# Mutations in a helical minibinder against a YdhG-like protein

The binder covered a patch of strands and loops on a YdhG-like domain-containing protein from Roseobacteraceae. This surface combined a tryptophan-bearing loop, several lysines and arginines, and a loop containing acidic residues.

Target sequence: MEHAPAPLLALIAKWSGPAQQGLWACRAIFHDVAGAAGIGDLDESLKWGQPSWRPIKLRTGSTLRVSWDSGDPDHLPLFVDCKTDLASRMRSLYPDLPQNDGRRCLAVDLTQPLPEQAIAHLAQMTFCYHLKTASVG

Starting binder sequence (89 residues): GPLSREEILENMRLFKEAFIKREEEKTVAYADRVMDGLEESGEKELIARMLAVLKELEKKFDALPIESEELYQMLDFLRRKKREAKRMQ

This is the structural model for those sequences.
Amino acid sequence: MEHAPAPLLALIAKWSGPAQQGLWACRAIFHDVAGAAGIGDLDESLKWGQPSWRPIKLRTGSTLRVSWDSGDPDHLPLFVDCKTDLASRMRSLYPDLPQNDGRRCLAVDLTQPLPEQAIAHLAQMTFCYHLKTASVG
Amino acid sequence: GPLSREEILENMRLFKEAFIKREEEKTVAYADRVMDGLEESGEKELIARMLAVLKELEKKFDALPIESEELYQMLDFLRRKKREAKRMQ
Repeated sequence: MEHAPAPLLALIAKWSGPAQQGLWACRAIFHDVAGAAGIGDLDESLKWGQPSWRPIKLRTGSTLRVSWDSGDPDHLPLFVDCKTDLASRMRSLYPDLPQNDGRRCLAVDLTQPLPEQAIAHLAQMTFCYHLKTASVG
Repeated sequence: GPLSREEILENMRLFKEAFIKREEEKTVAYADRVMDGLEESGEKELIARMLAVLKELEKKFDALPIESEELYQMLDFLRRKKREAKRMQ
């Protein structure tokens, strides 16, 4: 779990302390969710300065990305594929979470405790997106 | 290997053509190559040129009809780099 790819470590080191803590907490949740769902390992990569996670096993799930920008330092956006219904489902399930556009972005408020249940739920739905098993949804 | 300046510019041209023809897979592939090149080079002029391409396409279509998450990610990156360049000036 602490064996993050070197490029990810280098990128995150440039983020604010709260954003670094938020990213690492999300990453821990993502790996825990994948393990509990029994879907195998996640591919961890960077694309254009954005950390990305997706199942390595084909036809398993969709990609979850996390971003941060010093221009909006108090939010940690989580991005899902705009062609999925993931963001809209999350807005229905967690109507009290602010800053969900219902299409591709749910931004976490870094000034508040992380909504770990919501993050884990999003991760489960995302990484299992193409599965039809009852255990994942 | 990393794209040269000339290769980045050629892929911008190919991106524009594919976008106009509404060839989504080619558009995304060319965008991916351009964006990898822009990220590695960091040249403000090349970033500005890609933003100009997008502005030209937006004017041509009266919108920027994007349905691909990868193209949204490209917009996010370019806008962030524009903000960073402005703050340093």

All structures and outcomes described here were model predictions, and experiments might show different effects.

In the starting design, Asp32, Met35, Asp36 and Glu39 of the binder's helix 2 met target Trp48, as did Gln73, Phe77 and Arg80 of helix 4. Binder Glu69 and Asp76 paired with target arginines, and binder Arg83 with target Asp69. Each variant was made from, and compared with, the current lead, which was initially the starting design. All mutations were in the binder, and target residues are labelled as such.

## Ile20→Leu + Arg80→Ser + Arg87→His

Once Ile20→Leu + Arg80→Ser + Arg87→His was introduced, the predicted interaction remained about as strong as in the current lead, which was retained. In helix 4, Ser80 exchanged the arginine's hydrogen bond to the backbone of target Trp48 for one to target Asp69, and His87 rested against target Gly71. Position 20 in helix 1 had no persistent contact either way. Elsewhere, Asp76 gained a salt bridge to target Arg65 while Glu24 lost one to target Lys83, so gains and losses may have cancelled.

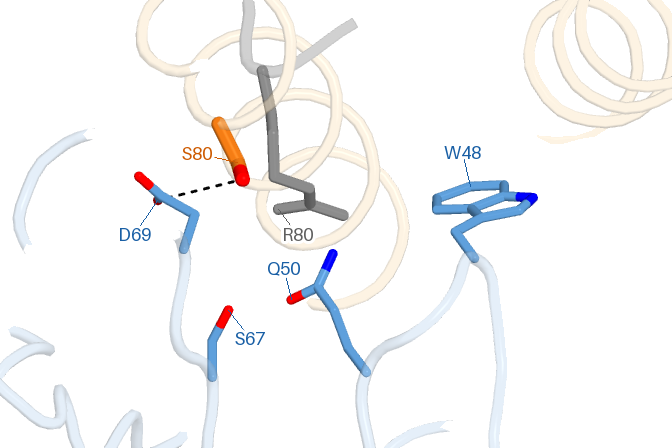
Arg80→Ser, with the old side chain in gray, the new one in orange, and target Trp48, Gln50, Ser67 and Asp69 in blue. Dashes in these pictures mark polar contacts in a single prediction; the discussion ignores those that don't recur across predictions.

## Gln73→Glu

After Gln73→Glu, the binder was predicted to hold the target far more loosely than the current lead did. Gln73 in helix 4 had hydrogen-bonded to the backbone of target Lys47 and lain against target Lys47, Trp48 and Arg65. The variant could not be placed reliably. Glutamate has a similar shape but lacks the amide's hydrogen-bond donor, and its charge may have been costly in these surroundings.

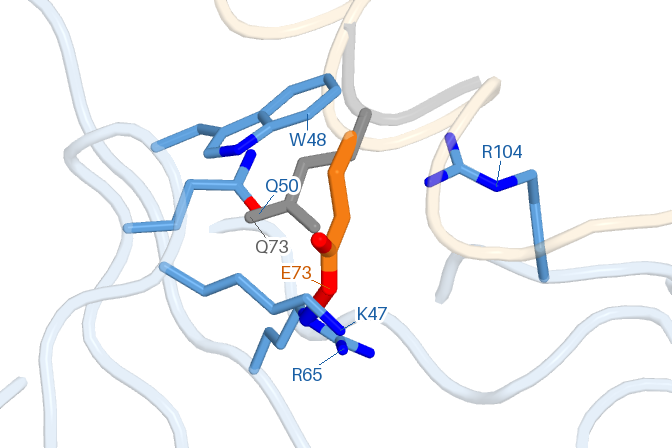
Gln73→Glu beside target Lys47, Trp48, Gln50 and Arg65.

## Phe77→Tyr

The sequence containing Phe77→Tyr bound far more loosely in the prediction. Phe77 in helix 4 had packed against target Trp48, and no dependable binding geometry emerged with tyrosine. The added hydroxyl may have lacked room or a polar partner at this aromatic contact.

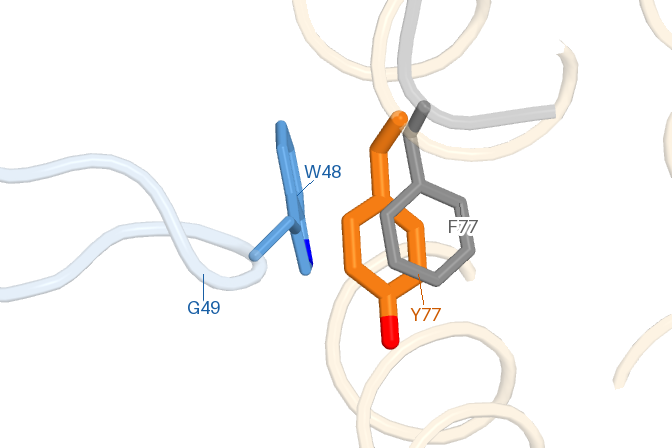
Phe77→Tyr with target Trp48 and Gly49.

## Gln73→Asp

Once Gln73→Asp was made, the modelled interaction was severely undermined, and the binder's position became uncertain. Aspartate is charged and shorter than glutamine, so it probably could neither reproduce the hydrogen bond to the backbone of target Lys47 nor fill the space beside target Trp48.

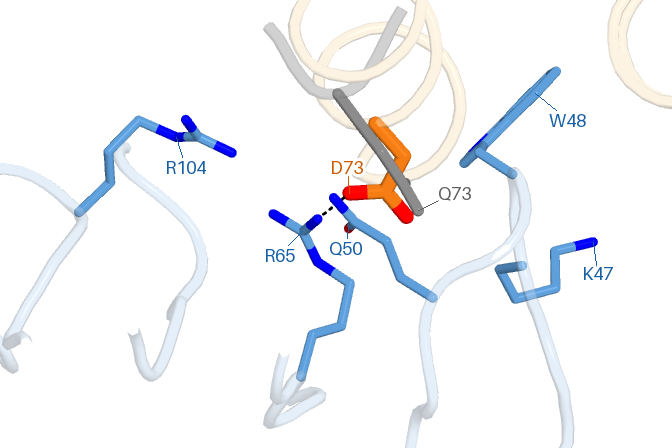
Gln73→Asp near target Lys47, Trp48, Gln50 and Arg65.

## Glu67→Lys

After Glu67→Lys, the binder's predicted hold was looser than the current lead's. This loop position had only grazed target Cys82 and Lys83, and lysine added a backbone hydrogen bond to the latter. However, Glu69 lost its salt bridge to target Arg65, and Tyr72 its hydrogen bond to target Arg103. A positive charge near this basic patch may have unsettled the adjoining helix.

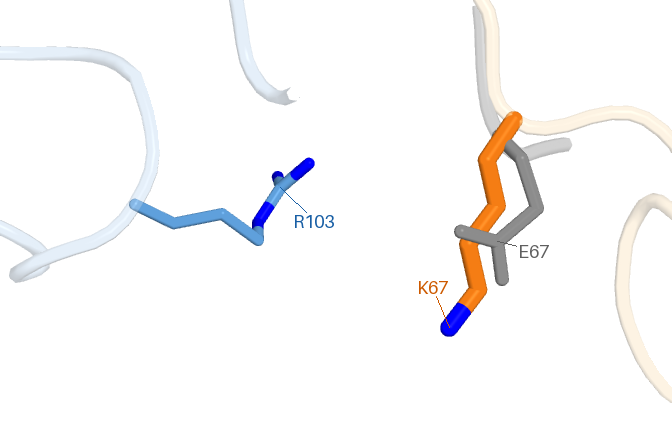
Glu67→Lys shown with target Arg103.

## Ala31→Leu

The sequence containing Ala31→Leu was computed to bind far more loosely. Ala31 in helix 2 had made only marginal contact with target Trp48, and the variant had no well-defined placement. The larger leucine may have crowded the tryptophan or the binder's own helices.

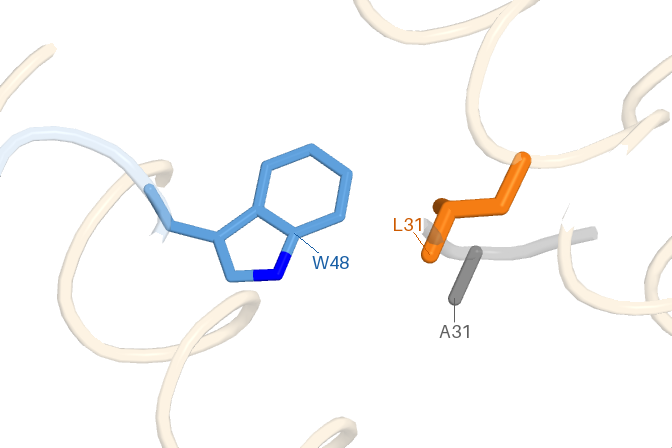
Ala31→Leu next to target Trp48.

## Asp32→Tyr + Tyr72→Ala + Asp76→Pro

With Asp32→Tyr + Tyr72→Ala + Asp76→Pro, the predicted interaction was greatly weakened, and no reliable complex emerged. The mutations removed the carboxylates that had paired with target Lys47 and Arg104, along with the ring that had covered target Cys82, Arg103 and Arg104. Proline could also have distorted helix 4. The individual contributions were not separable.

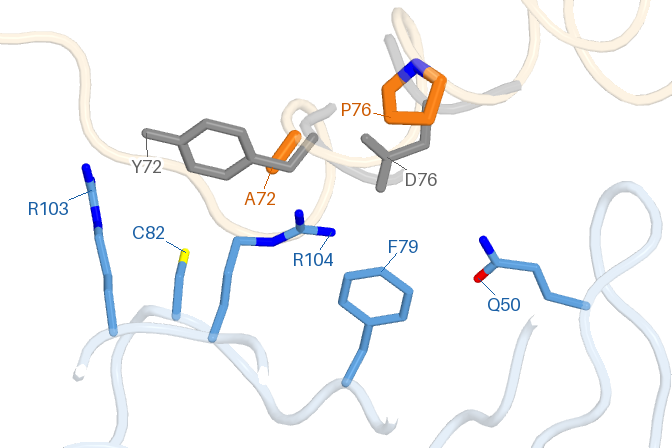
Tyr72→Ala + Asp76→Pro laid onto the earlier design's pose, with target Phe79, Cys82, Arg103 and Arg104.

## Glu69→Tyr + Gln73→Asp + Arg80→Ala

After Glu69→Tyr + Gln73→Asp + Arg80→Ala, the binder was expected to hold on far more loosely. Its pose was unresolved. Glu69 had formed salt bridges with target Arg65 and Arg104, while Gln73 and Arg80 had hydrogen-bonded to the target backbone. Gln73→Asp had already caused a large loss alone, so the cost of the other mutations was unclear.

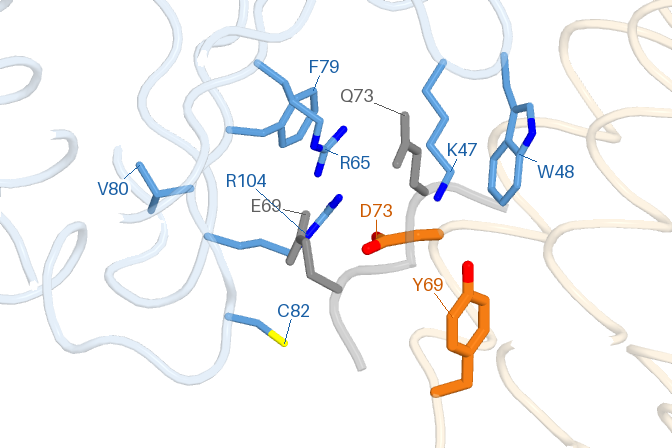
Glu69→Tyr + Gln73→Asp laid onto the earlier design's pose, with target Lys47, Trp48, Arg65 and Arg104.

## Asp32→Tyr + Met35→Ile + Glu69→Gln

The sequence containing Asp32→Tyr + Met35→Ile + Glu69→Gln was predicted to bind far more loosely, with no trustworthy orientation. It lacked the charges that had paired position 32 with target Lys47 and position 69 with target Arg65 and Arg104. A β-branched residue also replaced the flexible methionine that had met target Trp48. Any of these changes could have contributed.

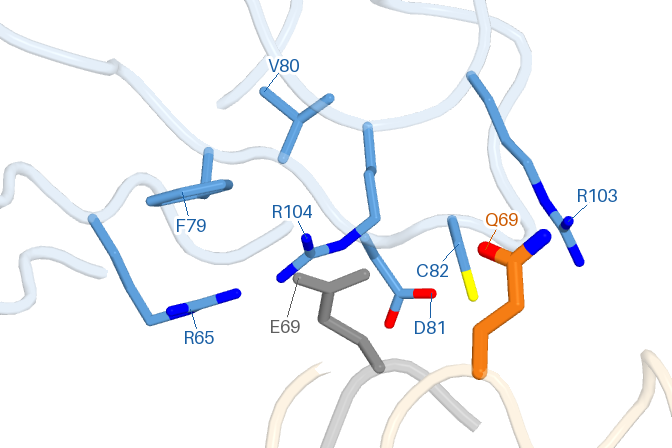
Glu69→Gln laid onto the earlier design's pose, with target Arg65, Asp81, Cys82 and Arg104.

## Ala31→Glu + Glu67→Asn + Glu69→Asp

Once Ala31→Glu + Glu67→Asn + Glu69→Asp was introduced, the computed interaction was strongly undermined. The variant put a charge near target Trp48, neutralized a peripheral loop residue and shortened the acid that had reached target Arg65 and Arg104. Without a dependable model of the complex, the cause could not be narrowed further.

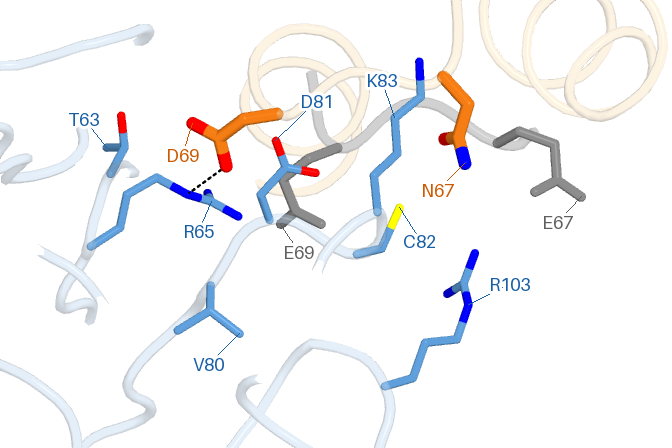
Glu67→Asn + Glu69→Asp with target Arg65, Asp81, Cys82 and Lys83.

## Glu40→Ala

After Glu40→Ala, the binder was predicted to hold the target far more tightly, and this variant became the current lead. Neither side chain at this helix 2 position made lasting contact with the target, but the binder shifted. Phe19 of helix 1 now met target Trp48. Glu24 left target Lys83 to lie against target Lys47 and hydrogen-bond to the backbone of target Trp48, while Asp32 lost its contacts with those residues.

In the new arrangement Thr27 also touched target Trp48, and Asp76 bridged target Arg65 and Arg104. Alanine may have stabilized helix 2 or eased repulsion among its acidic residues, but direct contacts did not explain the shift.

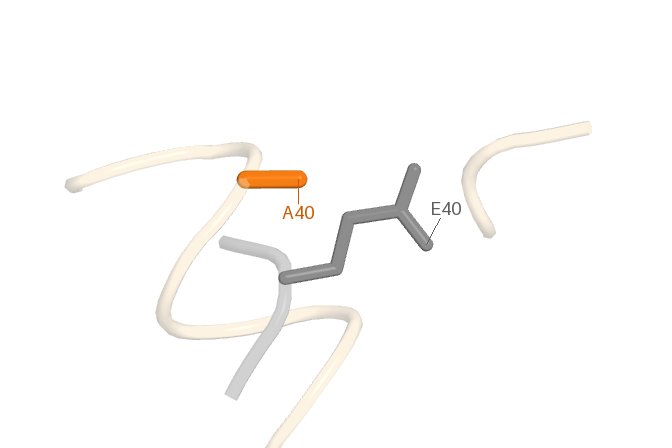
Glu40→Ala with the old binder laid onto the new pose and no target residue near enough to draw.

## Gln73→Glu in the Ala40 background

The sequence containing Gln73→Glu again bound far more loosely in the prediction, and could not be positioned with confidence. In the current lead, Gln73 lay against target Trp48 and Arg65 without its earlier hydrogen bond to target Lys47. Loss of that bond therefore could not explain both results, and a poorly accommodated charge seemed more likely.

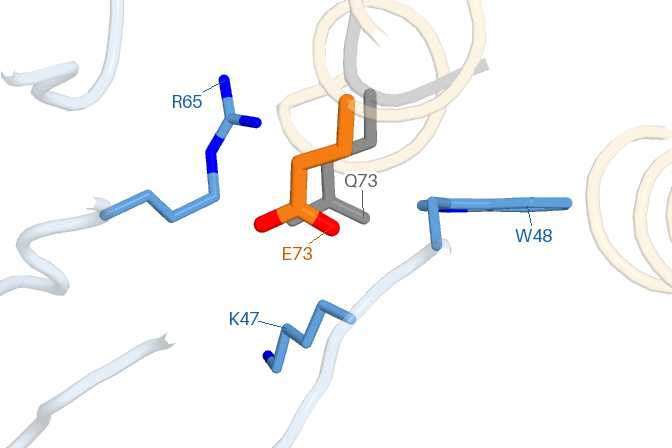
Gln73→Glu among target Lys47, Trp48 and Arg65.

## Thr27→Trp

Once Thr27→Trp was made, the predicted interaction was greatly weakened. Threonine in helix 2 had nestled against target Trp48, whereas tryptophan found no stable contact. The binder moved: Phe19 and Glu24 lost their new contacts, while Asp32, Met35 and Asp36 regained contacts seen in the starting design. The large ring probably did not fit the current lead's arrangement.

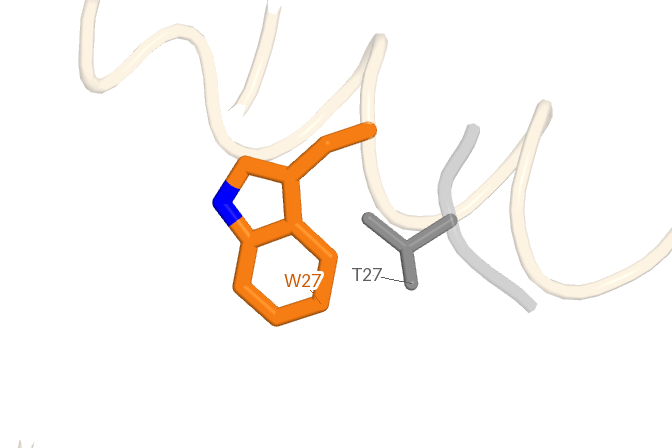
Thr27→Trp with the old binder laid onto the new pose and no target residue within drawing range.

## Ser68→Thr

After Ser68→Thr, the modelled hold was far looser than the current lead's. The loop serine had no persistent target contact, while threonine leaned on target Lys83. The binder again shifted, losing Phe19 and Glu24 contacts around target Trp48 and restoring the salt bridge from Asp32 to target Lys47. The extra methyl group may have altered the loop enough to disfavor the current lead's pose.

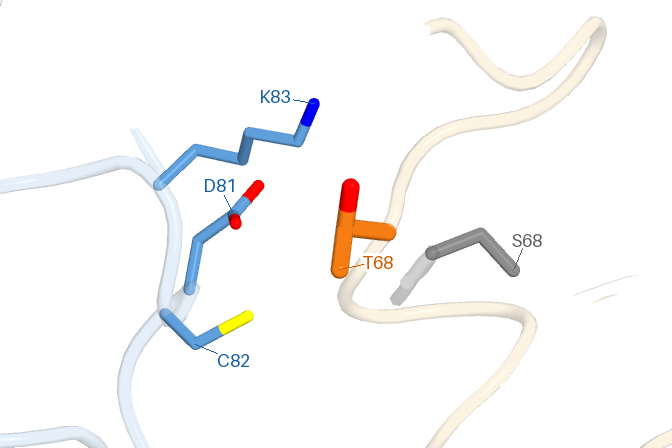
Ser68→Thr beside target Asp81, Cys82 and Lys83.

## Arg22→Lys + Glu24→Arg + Glu69→Asp

The sequence containing Arg22→Lys + Glu24→Arg + Glu69→Asp was predicted to bind more loosely. Loop residue 22 remained at the fringe of target Trp48. Arg24 kept its packing but lost the hydrogen bond to the backbone of target Trp48 and brought a positive charge near target Lys47. Binder Asp69 still paired with target Arg65, but Asp76 no longer did. Both repulsion and lost polar contacts were plausible causes.

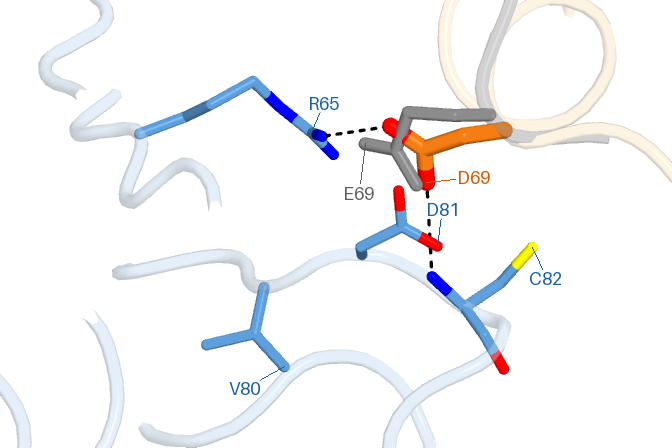
Glu69→Asp with target Arg65, Val80, Asp81 and Cys82.

## Glu24→Val + Glu70→Ile + Arg83→Ala

With Glu24→Val + Glu70→Ile + Arg83→Ala, the computed interaction was severely undermined. Val24 still touched target Trp48 but lost the hydrogen bond to its backbone and the contact with target Lys47. In helix 4, Ile70 lost a glancing contact with target Trp48, and Ala83 gave up the salt bridge to target Asp69. Arg87 took over that pairing, apparently without offsetting the combined losses.

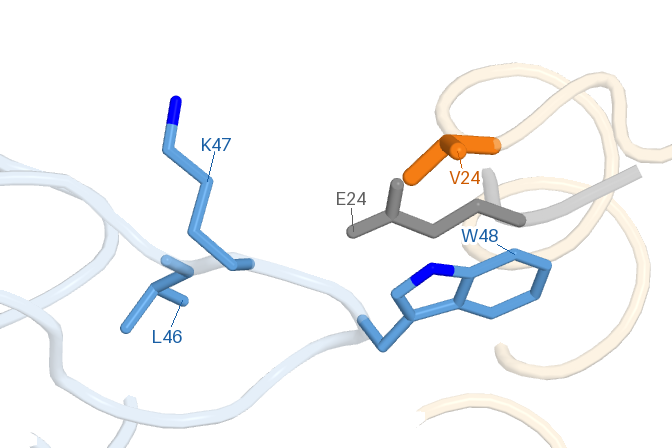
Glu24→Val near target Leu46, Lys47 and Trp48.

## Glu69→Asp

After Glu69→Asp alone, the binder was predicted to hold on far more loosely. The shorter acid kept the salt bridge to target Arg65 and remained against the like-charged target Asp81, so the contacts did not account for the loss. Glutamate's extra reach may have allowed better geometry. The milder loss alongside Arg22→Lys + Glu24→Arg suggested that the cost depended on context.

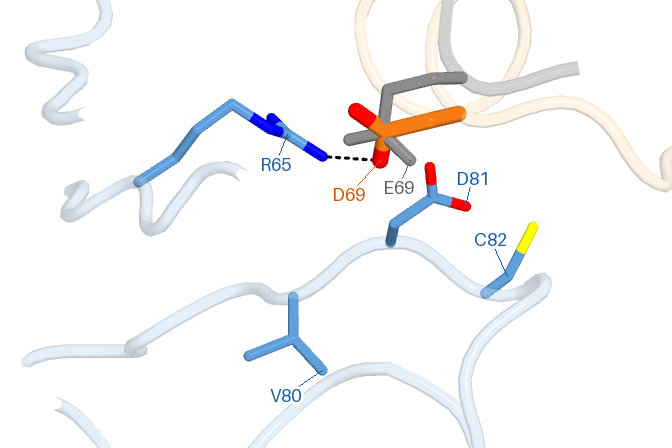
Glu69→Asp beside target Arg65, Val80, Asp81 and Cys82.

## Arg22→Trp + Gln73→Glu + Arg80→Ser

The sequence containing Arg22→Trp + Gln73→Glu + Arg80→Ser was predicted to bind more tightly and became the current lead. Glu73 stayed against target Trp48 and Arg65, adding contact with target Lys47 and a backbone hydrogen bond to target Gln50. Ser80 hydrogen-bonded to target Asp69 instead of the backbone of target Trp48, and Arg87 settled against target Gly71. Trp22, like the arginine, only brushed target Trp48.

Gln73→Glu alone had twice been strongly unfavorable, and Arg80→Ser had appeared in a neutral combination. The accompanying mutations may have let helix 4 seat the glutamate near the target's basic residues, but no single mutation could be credited.

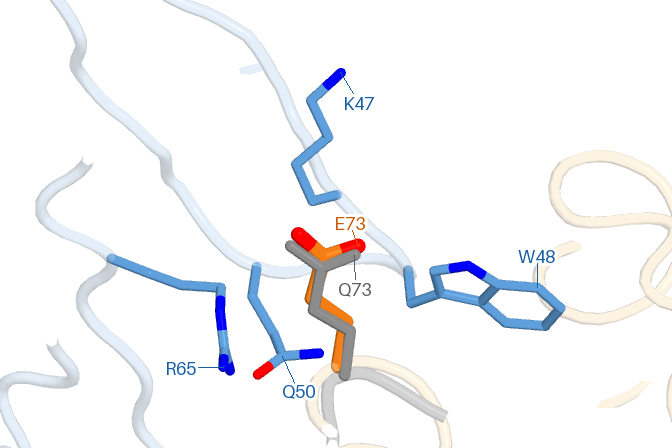
Gln73→Glu with target Lys47, Trp48, Gln50 and Arg65.

## Asp76→Arg

Once Asp76→Arg was made, the predicted interaction was greatly weakened. Asp76 in helix 4 had formed salt bridges with target Arg65 and Arg104. Arginine kept the contact with target Phe79 and hydrogen-bonded to target Gln50, but placed a positive charge beside target Arg65. Replacing attraction with repulsion probably outweighed a new salt bridge from Glu73 to that same arginine.

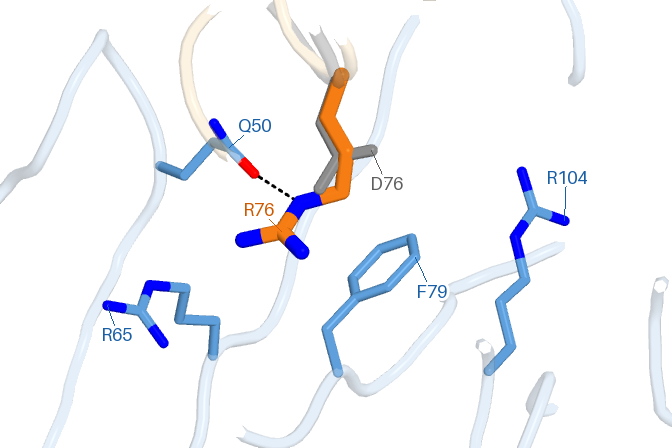
Asp76→Arg among target Gln50, Arg65, Phe79 and Arg104.

## Arg22→Trp + Glu40→Ala + Gln73→Glu + Arg80→Ser

The best design overall carried these four mutations. It was predicted to bind far more tightly than the starting design, and its interface was modelled with confidence.

Final binder sequence: GPLSREEILENMRLFKEAFIKWEEEKTVAYADRVMDGLEASGEKELIARMLAVLKELEKKFDALPIESEELYEMLDFLRSKKREAKRMQ

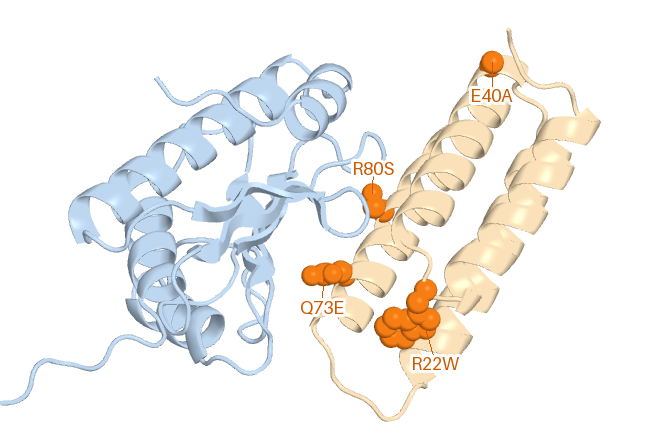
The final complex, with the target in pale blue, the binder in pale orange and side chains that differ from the start as orange spheres.

The predictions favored a binder that surrounded target Trp48, using the nonpolar side chains of Phe19, Val28, Met74 and Phe77, a compact Thr27, and hydrogen bonds from Glu24 and Glu70. They also favored acids facing the target's arginines: a full-length glutamate at 69 for target Arg65, and aspartate at 76 for target Arg65 and Arg104. Nearby, the aromatic Tyr72 covered target Cys82, Arg103 and Arg104. Farther along helix 4, the small polar Ser80 and basic Arg83 complemented target Asp69, and Arg87 met target Ser70 and Gly71. Alanine was preferred to glutamate at 40, outside the interface, whereas glutamate at 73 was favored only together with Trp22 and Ser80.

The predictions disfavored added bulk at 27 or 68, a shortened acid at 69, an acid introduced alone at 73, and a positive charge at 76. In the starting design they also disfavored leucine at 31, lysine at 67 and tyrosine at 77.